Nanobody replacements against a GIY-YIG domain-containing protein

The target is a GIY-YIG domain-containing protein from Planctomycetota, possibly one domain of a longer chain. GIY-YIG domains are best known from certain DNA-cutting enzymes.

Target sequence: MLQLRDTCVYIVKNNEDIVYIGITEDIDGARKTHVETDQQFTDVVAVTDDLTADQADQICADLMEDYVSSNGGDTPLYNN

The binder is a nanobody, a single antibody domain that usually grips its target through three loops, CDR1, CDR2 and CDR3. Residues are numbered straight along each chain.

Starting binder sequence: EVQLVESGGGLVQAGGSLRLSCVASGIDISYNRMAWYRQPPGNERDWVATIGILIIRYADSVKGRFTVSRDNAKNTLYLQMNSLEPEDTATYYCWDSVDNIWGQGTLVTVSS

In silico complex, binder last:
Amino acid sequence: MLQLRDTCVYIVKNNEDIVYIGITEDIDGARKTHVETDQQFTDVVAVTDDLTADQADQICADLMEDYVSSNGGDTPLYNN
Amino acid sequence: EVQLVESGGGLVQAGGSLRLSCVASGIDISYNRMAWYRQPPGNERDWVATIGILIIRYADSVKGRFTVSRDNAKNTLYLQMNSLEPEDTATYYCWDSVDNIWGQGTLVTVSS
Repeated sequence: MLQLRDTCVYIVKNNEDIVYIGITEDIDGARKTHVETDQQFTDVVAVTDDLTADQADQICADLMEDYVSSNGGDTPLYNN
Repeated sequence: EVQLVESGGGLVQAGGSLRLSCVASGIDISYNRMAWYRQPPGNERDWVATIGILIIRYADSVKGRFTVSRDNAKNTLYLQMNSLEPEDTATYYCWDSVDNIWGQGTLVTVSS
């Protein structure tokens, strides 16, 4: 019915390196997931306010394109 | 209807400053990768600056003189232009690279 604004775009950093780009409805839950999958990182950072899921998907895709173009065609380490 | 509308252009003496605005309506440009381009008279459109979530980039010709920024509360992109030179004379356009939307342009004329 309503378009909920409950999703943010976030990144995971290992020091200066961006190692994951994604969306989440729960950044604390996302952090726990990255811990539970034994990923090496220092920070989990929301880079947007809460958006609709469609907006977050669009912004996440654009951020990924920007990363890939700036990193020789590679995605972040933990994006598979 | 979706629009980007630039303003703030005008005539300025060399060494002067201007601030251009690009106001978006019908779309939310918060967090979008946005850019400024300029088209000098009789020439092709040249890239000036890009602002994204993580990266701000400038053309070599404007580094240290121009600053791109935005105010998400006003859904507005800015270009602060300092130490203007006659070579900066152009029509300036904003571009939303995510939605591939261009503004109509605003003319900047820098006189010696």

The site on the target joins a helix to a nearby loop and strand. The helix offers greasy I59 and L63, polar Q58, and acidic D62 and D66. The loop supplies V47, T48, D49 and L51, and the strand supplies I18. In the starting binder, CDR1 residue Y31 lay against target T48, L51 and I59 and hydrogen-bonded to D49, while R33 formed a salt bridge with target D62. In CDR2, I53 and L54 covered greasy target residues and R57 paired with target D66. In CDR3, V98 touched target Q58 and D62, and D99 hydrogen-bonded to Q58.

The structures and the effects on binding described here all come from computation, not from experiments, and are best read as reasonable guesses. Each step below is compared with the baseline, the best design so far.

1. The first step combined Y31->G in CDR1 with D99->G in CDR3. The pair was predicted to destabilize the complex strongly, so the starting design remained the baseline. Y31 had met target T48, L51 and I59 and hydrogen-bonded to D49; D99 had hydrogen-bonded to target Q58. Glycine has no side chain to replace either set of contacts, which probably contributed. The new interface could not be placed reliably.

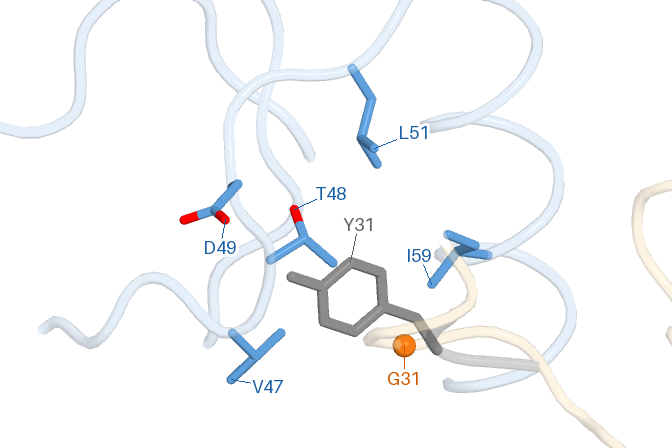
Close-up of Y31->G, with the old side chain gray, the new residue orange and target residues V47, T48, D49, L51 and I59 blue. Here and below, any dashes link polar atoms that lie close in one sampled model; the text counts only contacts that most of the models share.

2. Next came N32->F and R33->K in CDR1 with R57->K in CDR2. This design was expected to be a weaker binder, and the baseline stayed put. R33 and R57 had formed salt bridges with target D62 and D66, while N32 only grazed I59. Lysine keeps the positive charge, so charge alone does not account for the result, and the model gave no dependable new contacts to explain it.

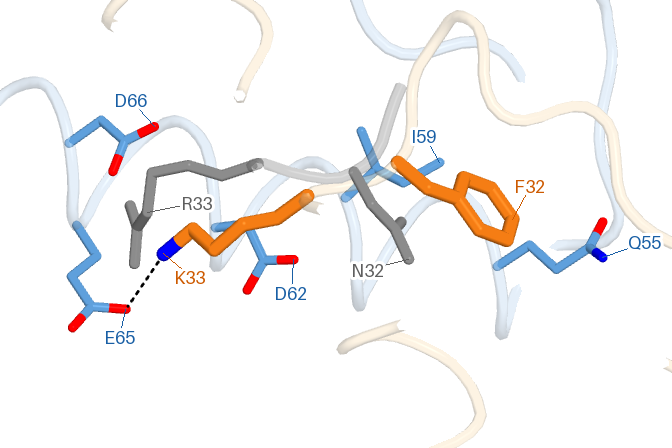
Close-up of R33->K and N32->F beside target residues Q55, I59, D62, E65 and D66.

3. Two neighbors in CDR3 changed together: S97->P and D99->Y. The variant came out far behind in the prediction and was dropped. S97 had no lasting contact with the target, but D99 had hydrogen-bonded to target Q58. A likely factor is that bulky tyrosine and rigid proline did not suit this loop, though no trustworthy placement was available to show how.

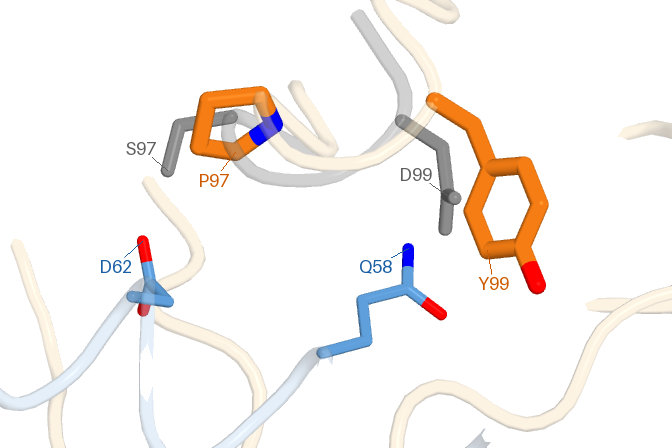
Close-up of D99->Y and S97->P, laid onto the earlier design's pose, near target residues Q58 and D62.

4. N32->I in CDR1 was paired with V98->K in CDR3. Predicted binding was reduced, and the baseline did not change. N32 had made only a glancing contact with target I59, whereas V98 had rested against Q58 and D62. Lysine's charge might have been expected to suit acidic D62, yet the prediction showed no such benefit; without a reliable pose, the cause stays open.

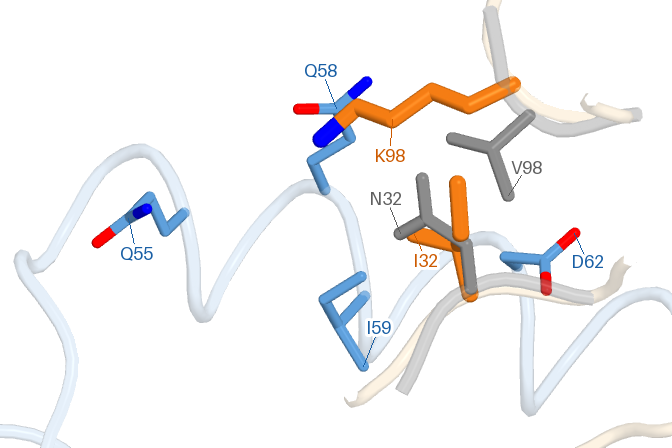
Close-up of V98->K and N32->I, laid onto the earlier design's pose, with target residues Q55, Q58, I59 and D62.

5. This step made Y31->M in CDR1, I53->E in CDR2 and S97->D in CDR3. The trio was predicted to bind much more weakly, leaving the baseline as it was. I53 had covered greasy target V47 and L63, a poor setting for a charged glutamate, and methionine cannot reproduce Y31's hydrogen bonds to D49. Either may have contributed; the combination does not separate them.

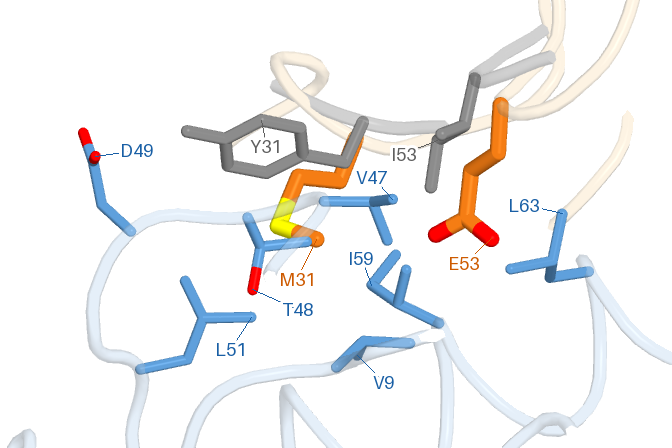
Close-up of Y31->M and I53->E, laid onto the earlier design's pose, with target residues V9, V47, T48, D49, L51, I59 and L63.

6. D28->H and N32->F in CDR1 were joined by L54->I in CDR2. Predicted binding was essentially unchanged, so the set was not carried forward. F32 now lay against target Q58 and I59, and I54 kept I18 and L63 while adding I11. Against that, V98 lost D62, and H28 lost the faint contacts D28 had made with R5 and Q55. These gains and losses may have roughly cancelled.

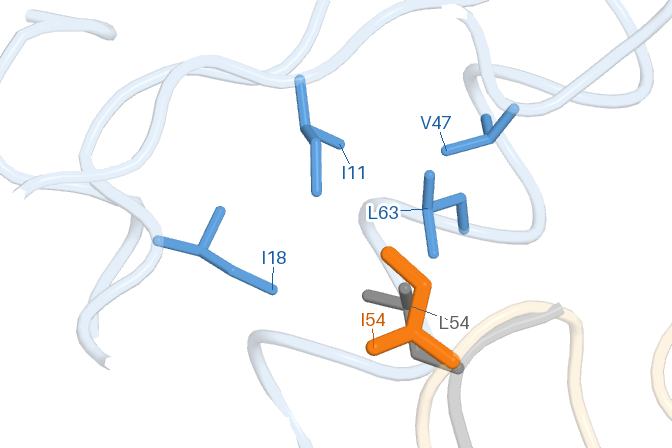
Close-up of L54->I among target residues I11, I18, V47 and L63.

7. N32->F appeared again, this time with V98->S in CDR3. The prediction put the design level with the baseline, which was kept. F32 again covered target Q58 and I59, but small, polar S98 only brushed Q58 where V98 had touched both Q58 and D62. New hydrogen bonds also appeared from the R33 backbone and S97 to D62, and from R57 to S70. Together these may have offset the lost valine contacts.

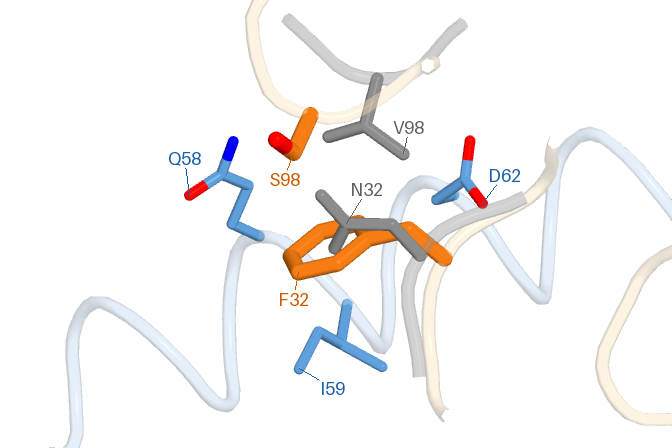
Close-up of N32->F and V98->S facing target residues Q58, I59 and D62.

8. Three CDR1 replacements were made at once: D28->E, Y31->N and R33->K. The result was expected to be a weaker binder, and the baseline held. Asparagine is smaller than tyrosine and lacks its ring, so it probably covered less of the surface formed by target T48, L51 and I59. R33's salt bridge with D62 was also put at risk, but the new pose was too uncertain to show what lysine did.

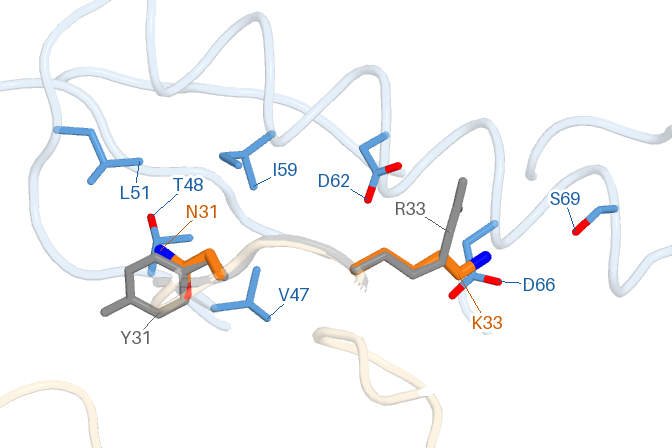
Close-up of Y31->N and R33->K, laid onto the earlier design's pose, with target residues V47, T48, L51, I59, D62, D66 and S69.

9. In CDR2, L54->W and I55->P were introduced side by side. The change was predicted to destabilize the complex by a large margin and was discarded. L54 had sat against target I18 and L63, and I55 had lightly touched D66 and S70. Tryptophan may have been too large for L54's place, and proline may have stiffened the loop, but no dependable pose confirms either idea.

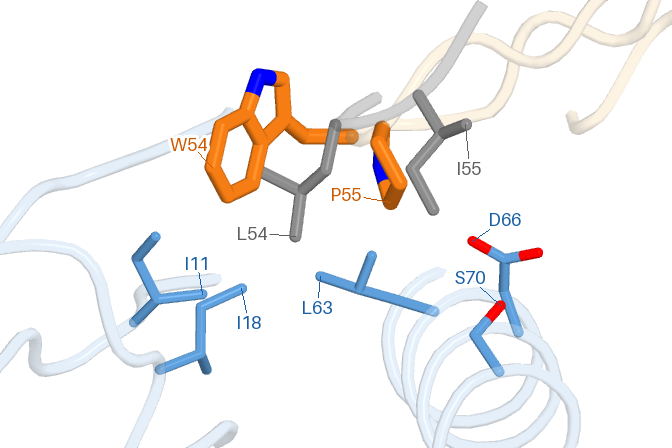
Close-up of L54->W and I55->P near target residues I11, I18, L63, D66 and S70.

10. I53->L in CDR2 was combined with V98->T in CDR3. The pair was predicted to bind more tightly and became the new baseline. L53 kept target V47 and L63 and added V9 and T48, while T98 exchanged valine's contacts for a hydrogen bond to D62. Nearby, L54 gave up I18 but gained I11 and V47, and I55 reached Y67. Broader greasy contact probably helped, though the two replacements were not tested apart.

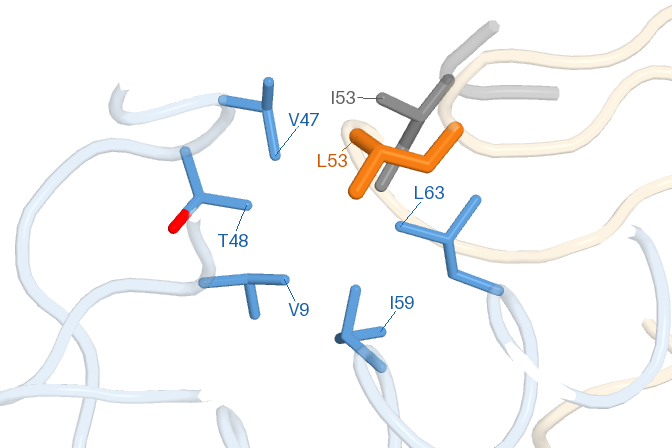
Close-up of I53->L with target residues V9, V47, T48, I59 and L63.

11. From this baseline, N32->R in CDR1 was tried with L53->W in CDR2. Predicted binding was greatly reduced, so L53 and N32 stayed. L53 had fitted against target V9, V47, T48 and L63, and the much larger tryptophan may not have fitted the same arrangement. The model offered no reliable alternative placement.

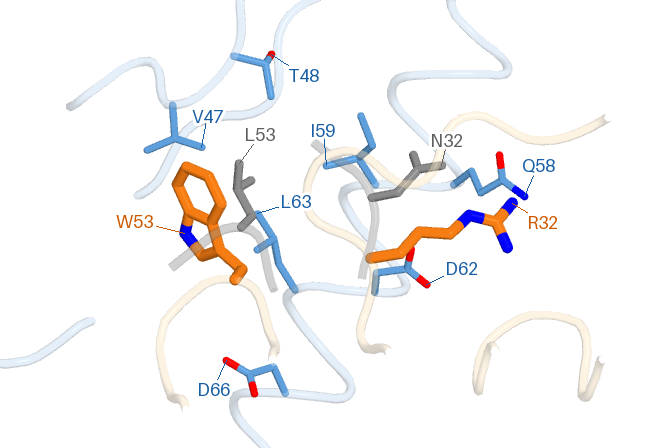
Close-up of L53->W and N32->R with target residues V47, T48, Q58, I59, D62, L63 and D66.

12. L53->W returned, now alongside D99->G in CDR3. This design fell far behind in the prediction, and the baseline was retained. D99 had no lasting target contact in this baseline, so a lost contact there cannot explain the drop. Tryptophan's bulk and glycine's extra flexibility are both possible causes, and the uncertain pose does not choose between them.

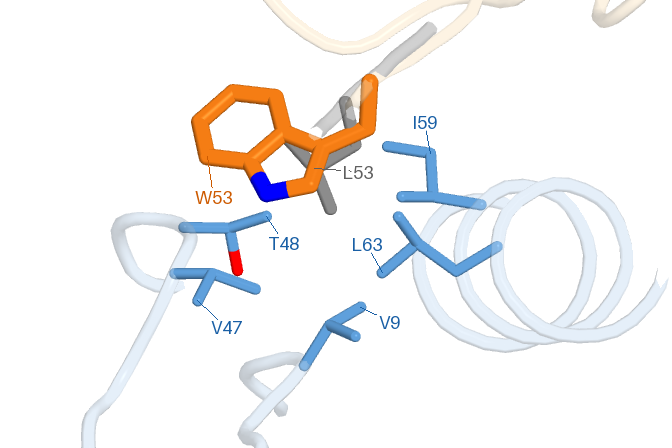
Close-up of L53->W with target residues V9, V47, T48, I59 and L63.

13. This step took the two replacements of step 11, N32->R and L53->W, and added T98->V in CDR3. The trio was predicted to stabilize the complex strongly, and it became the baseline. The binder shifted on the target: W53 now covered I18, I21, L63 and Y67, its backbone hydrogen-bonded to D66, and V98 met Q55 and I59. Y31 gave up D49 and T48 for V47 and L63. Since only T98->V separates this design from step 11, valine appears to matter when R32 and W53 are present, perhaps because it suits greasy I59 better.

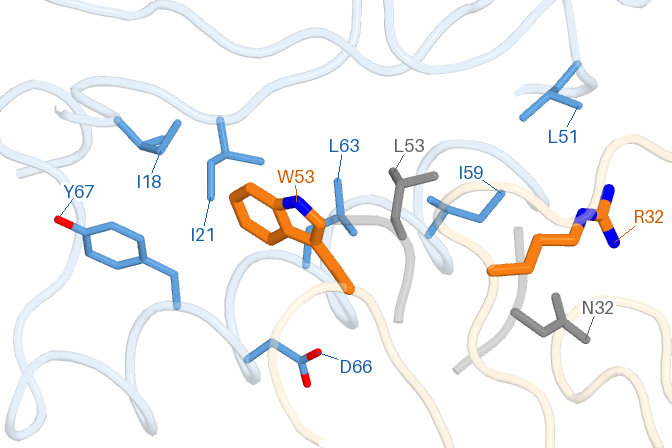
Close-up of L53->W and N32->R with target residues I18, I21, L51, I59, L63, D66 and Y67.

14. Two CDR1 positions changed, D28->N and Y31->P. The design came out ahead in the prediction and replaced the baseline. N28 hydrogen-bonded to target D49, where D28 had made no lasting contact; losing a negative charge beside an acidic residue is a plausible benefit. P31 kept V47 and L63 and added T48. R32 also came to rest on I59, and W53 reached I11. The shares of N28 and P31 remain unknown.

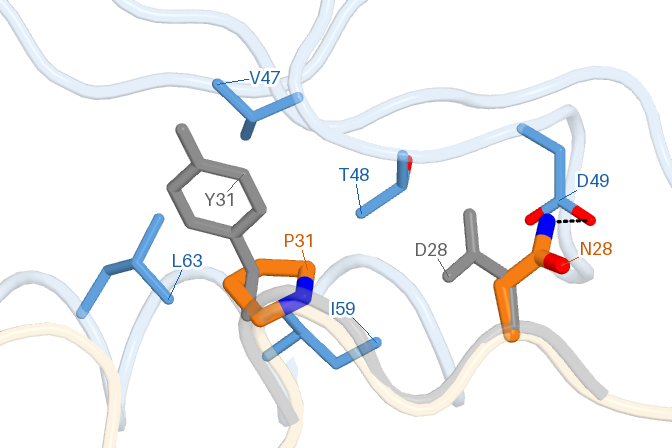
Close-up of Y31->P and D28->N with target residues V47, T48, D49, I59 and L63.

15. R32->I and R33->A removed two neighboring arginines from CDR1. The variant was expected to be a far weaker binder, so both arginines were kept. R33 had formed salt bridges with target D62, E65 and D66 and a hydrogen bond to the D62 backbone. Alanine can supply none of these, which probably accounts for much of the loss, although R32's contact with I59 was altered too.

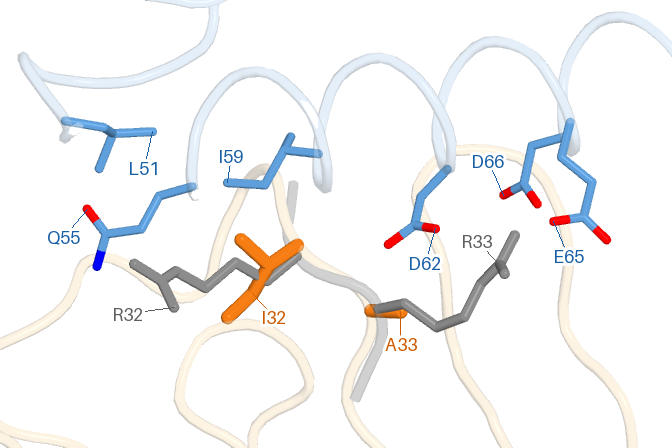
Close-up of R33->A and R32->I, laid onto the earlier design's pose, with target residues L51, Q55, I59, D62, E65 and D66.

16. P31->Y restored the original tyrosine, together with R32->M. Predicted binding dropped sharply, and the baseline was unchanged. Y31 kept target V47 and L63 but lost T48, while M32 still touched I59. N28's hydrogen bond to D49 and W53's contact with I11 disappeared, and I27 gained L51. These modest shifts do not fully explain so large a drop.

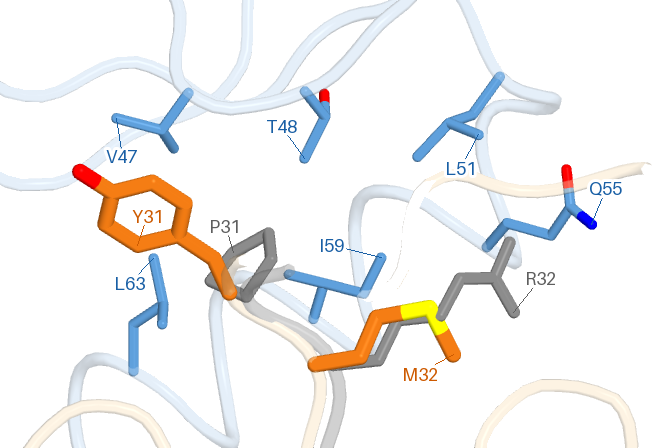
Close-up of P31->Y and R32->M with target residues V47, T48, L51, Q55, I59 and L63.

17. R33->K in CDR1 was joined by W53->L and R57->K in CDR2. The combination was predicted to destabilize the complex severely and was rejected. K33 kept its salt bridge with target D62 but lost those with E65 and D66. L53 kept L63 and its backbone hydrogen bond to D66, yet left I11, I18 and I21 uncovered. Fewer charge pairs and a smaller greasy surface both fit the result.

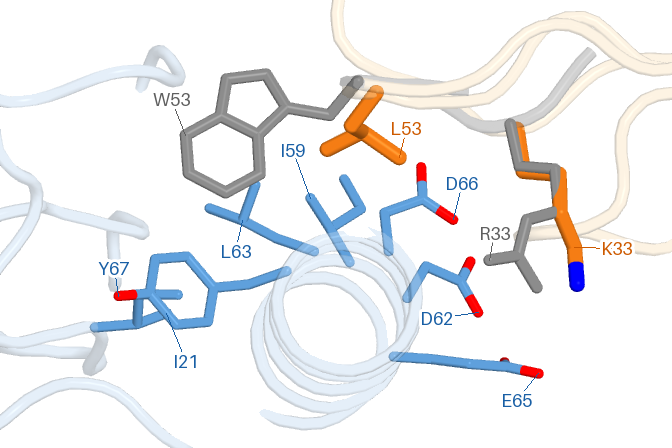
Close-up of W53->L and R33->K with target residues I21, I59, D62, L63, E65, D66 and Y67.

18. W53->A was tried with D99->E in CDR3. This was predicted to bind far more weakly, and W53 and D99 remained. A53 kept only the backbone hydrogen bond to target D66, losing the side-chain contacts with I11, I18, I21 and L63. E99 still hydrogen-bonded to Q55, as D99 had. The lost tryptophan surface is therefore the likelier cause, but not an isolated one.

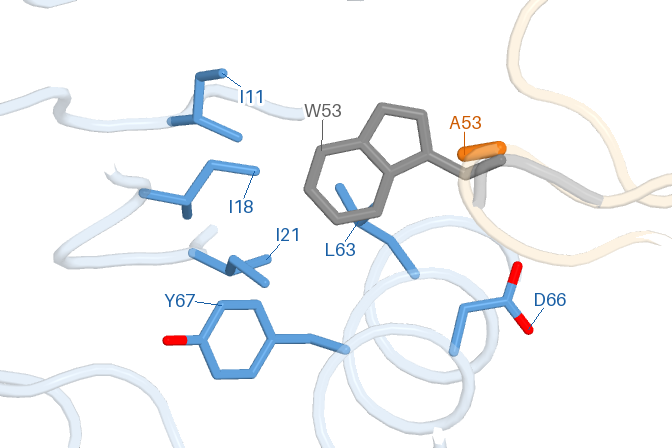
Close-up of W53->A with target residues I11, I18, I21, L63, D66 and Y67.

19. R33->H in CDR1 accompanied L54->N and I55->S in CDR2. The trio came out far behind in the prediction, and the baseline stood. R33 had paired with target D62, E65 and D66, L54 had touched D66 and Y67, and I55 had touched D66 and S69. Histidine is less reliably charged than arginine, and the other two replacements are less greasy, so each may have cost something.

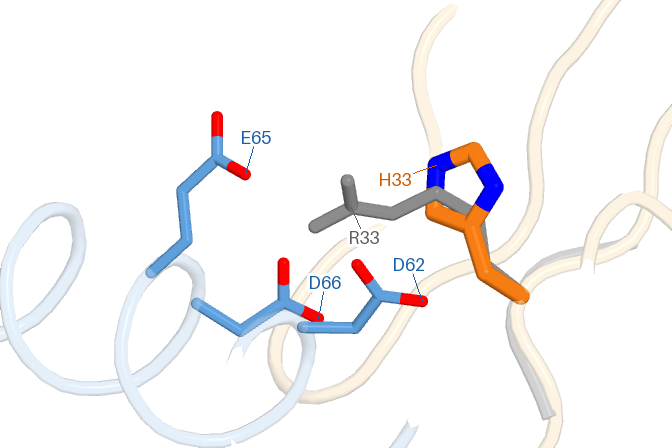
Close-up of R33->H, laid onto the earlier design's pose, with target residues D62, E65 and D66.

The best design overall is the one reached in step 14, predicted to bind far more tightly than the starting binder.

Final binder sequence: EVQLVESGGGLVQAGGSLRLSCVASGINISPRRMAWYRQPPGNERDWVATIGWLIIRYADSVKGRFTVSRDNAKNTLYLQMNSLEPEDTATYYCWDSVDNIWGQGTLVTVSS

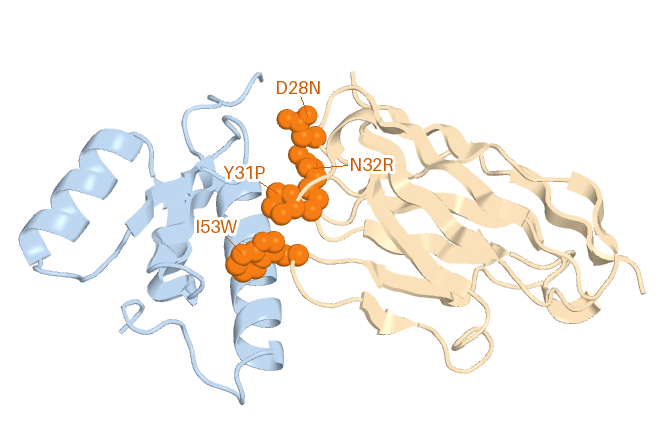
The whole final complex, with the target pale blue, the binder pale orange and the side chains that differ from the start shown as orange spheres.

For this target, the predictions favor a binder that joins a broad greasy contact to a well-placed positive charge. At position 53, a large aromatic side chain suits target I11, I18, I21 and L63, but tryptophan scored well only once V98 accompanied it and R32. Glutamate, and later leucine or alanine, appeared in losing combinations. Position 33 favors arginine, facing acidic D62, E65 and D66; lysine, alanine and histidine all came with losses, though never alone.

In the final arrangement, N28 and P31 suit the loop around D49, V47 and T48, while R32 and V98 lie against I59. Position 98 depends on its surroundings, since threonine worked beside L53 but not beside W53 and R32. Aspartate is the safer choice at 99: glycine, tyrosine and glutamate each appeared in designs that fell far behind. At 54 and 55, leucine and isoleucine are favored; isoleucine at 54 looked tolerable in the starting arrangement, while the bulky, rigid or polar replacements tried there accompanied large losses. Because most replacements were tested together, these are preferences to check one at a time, not settled rules.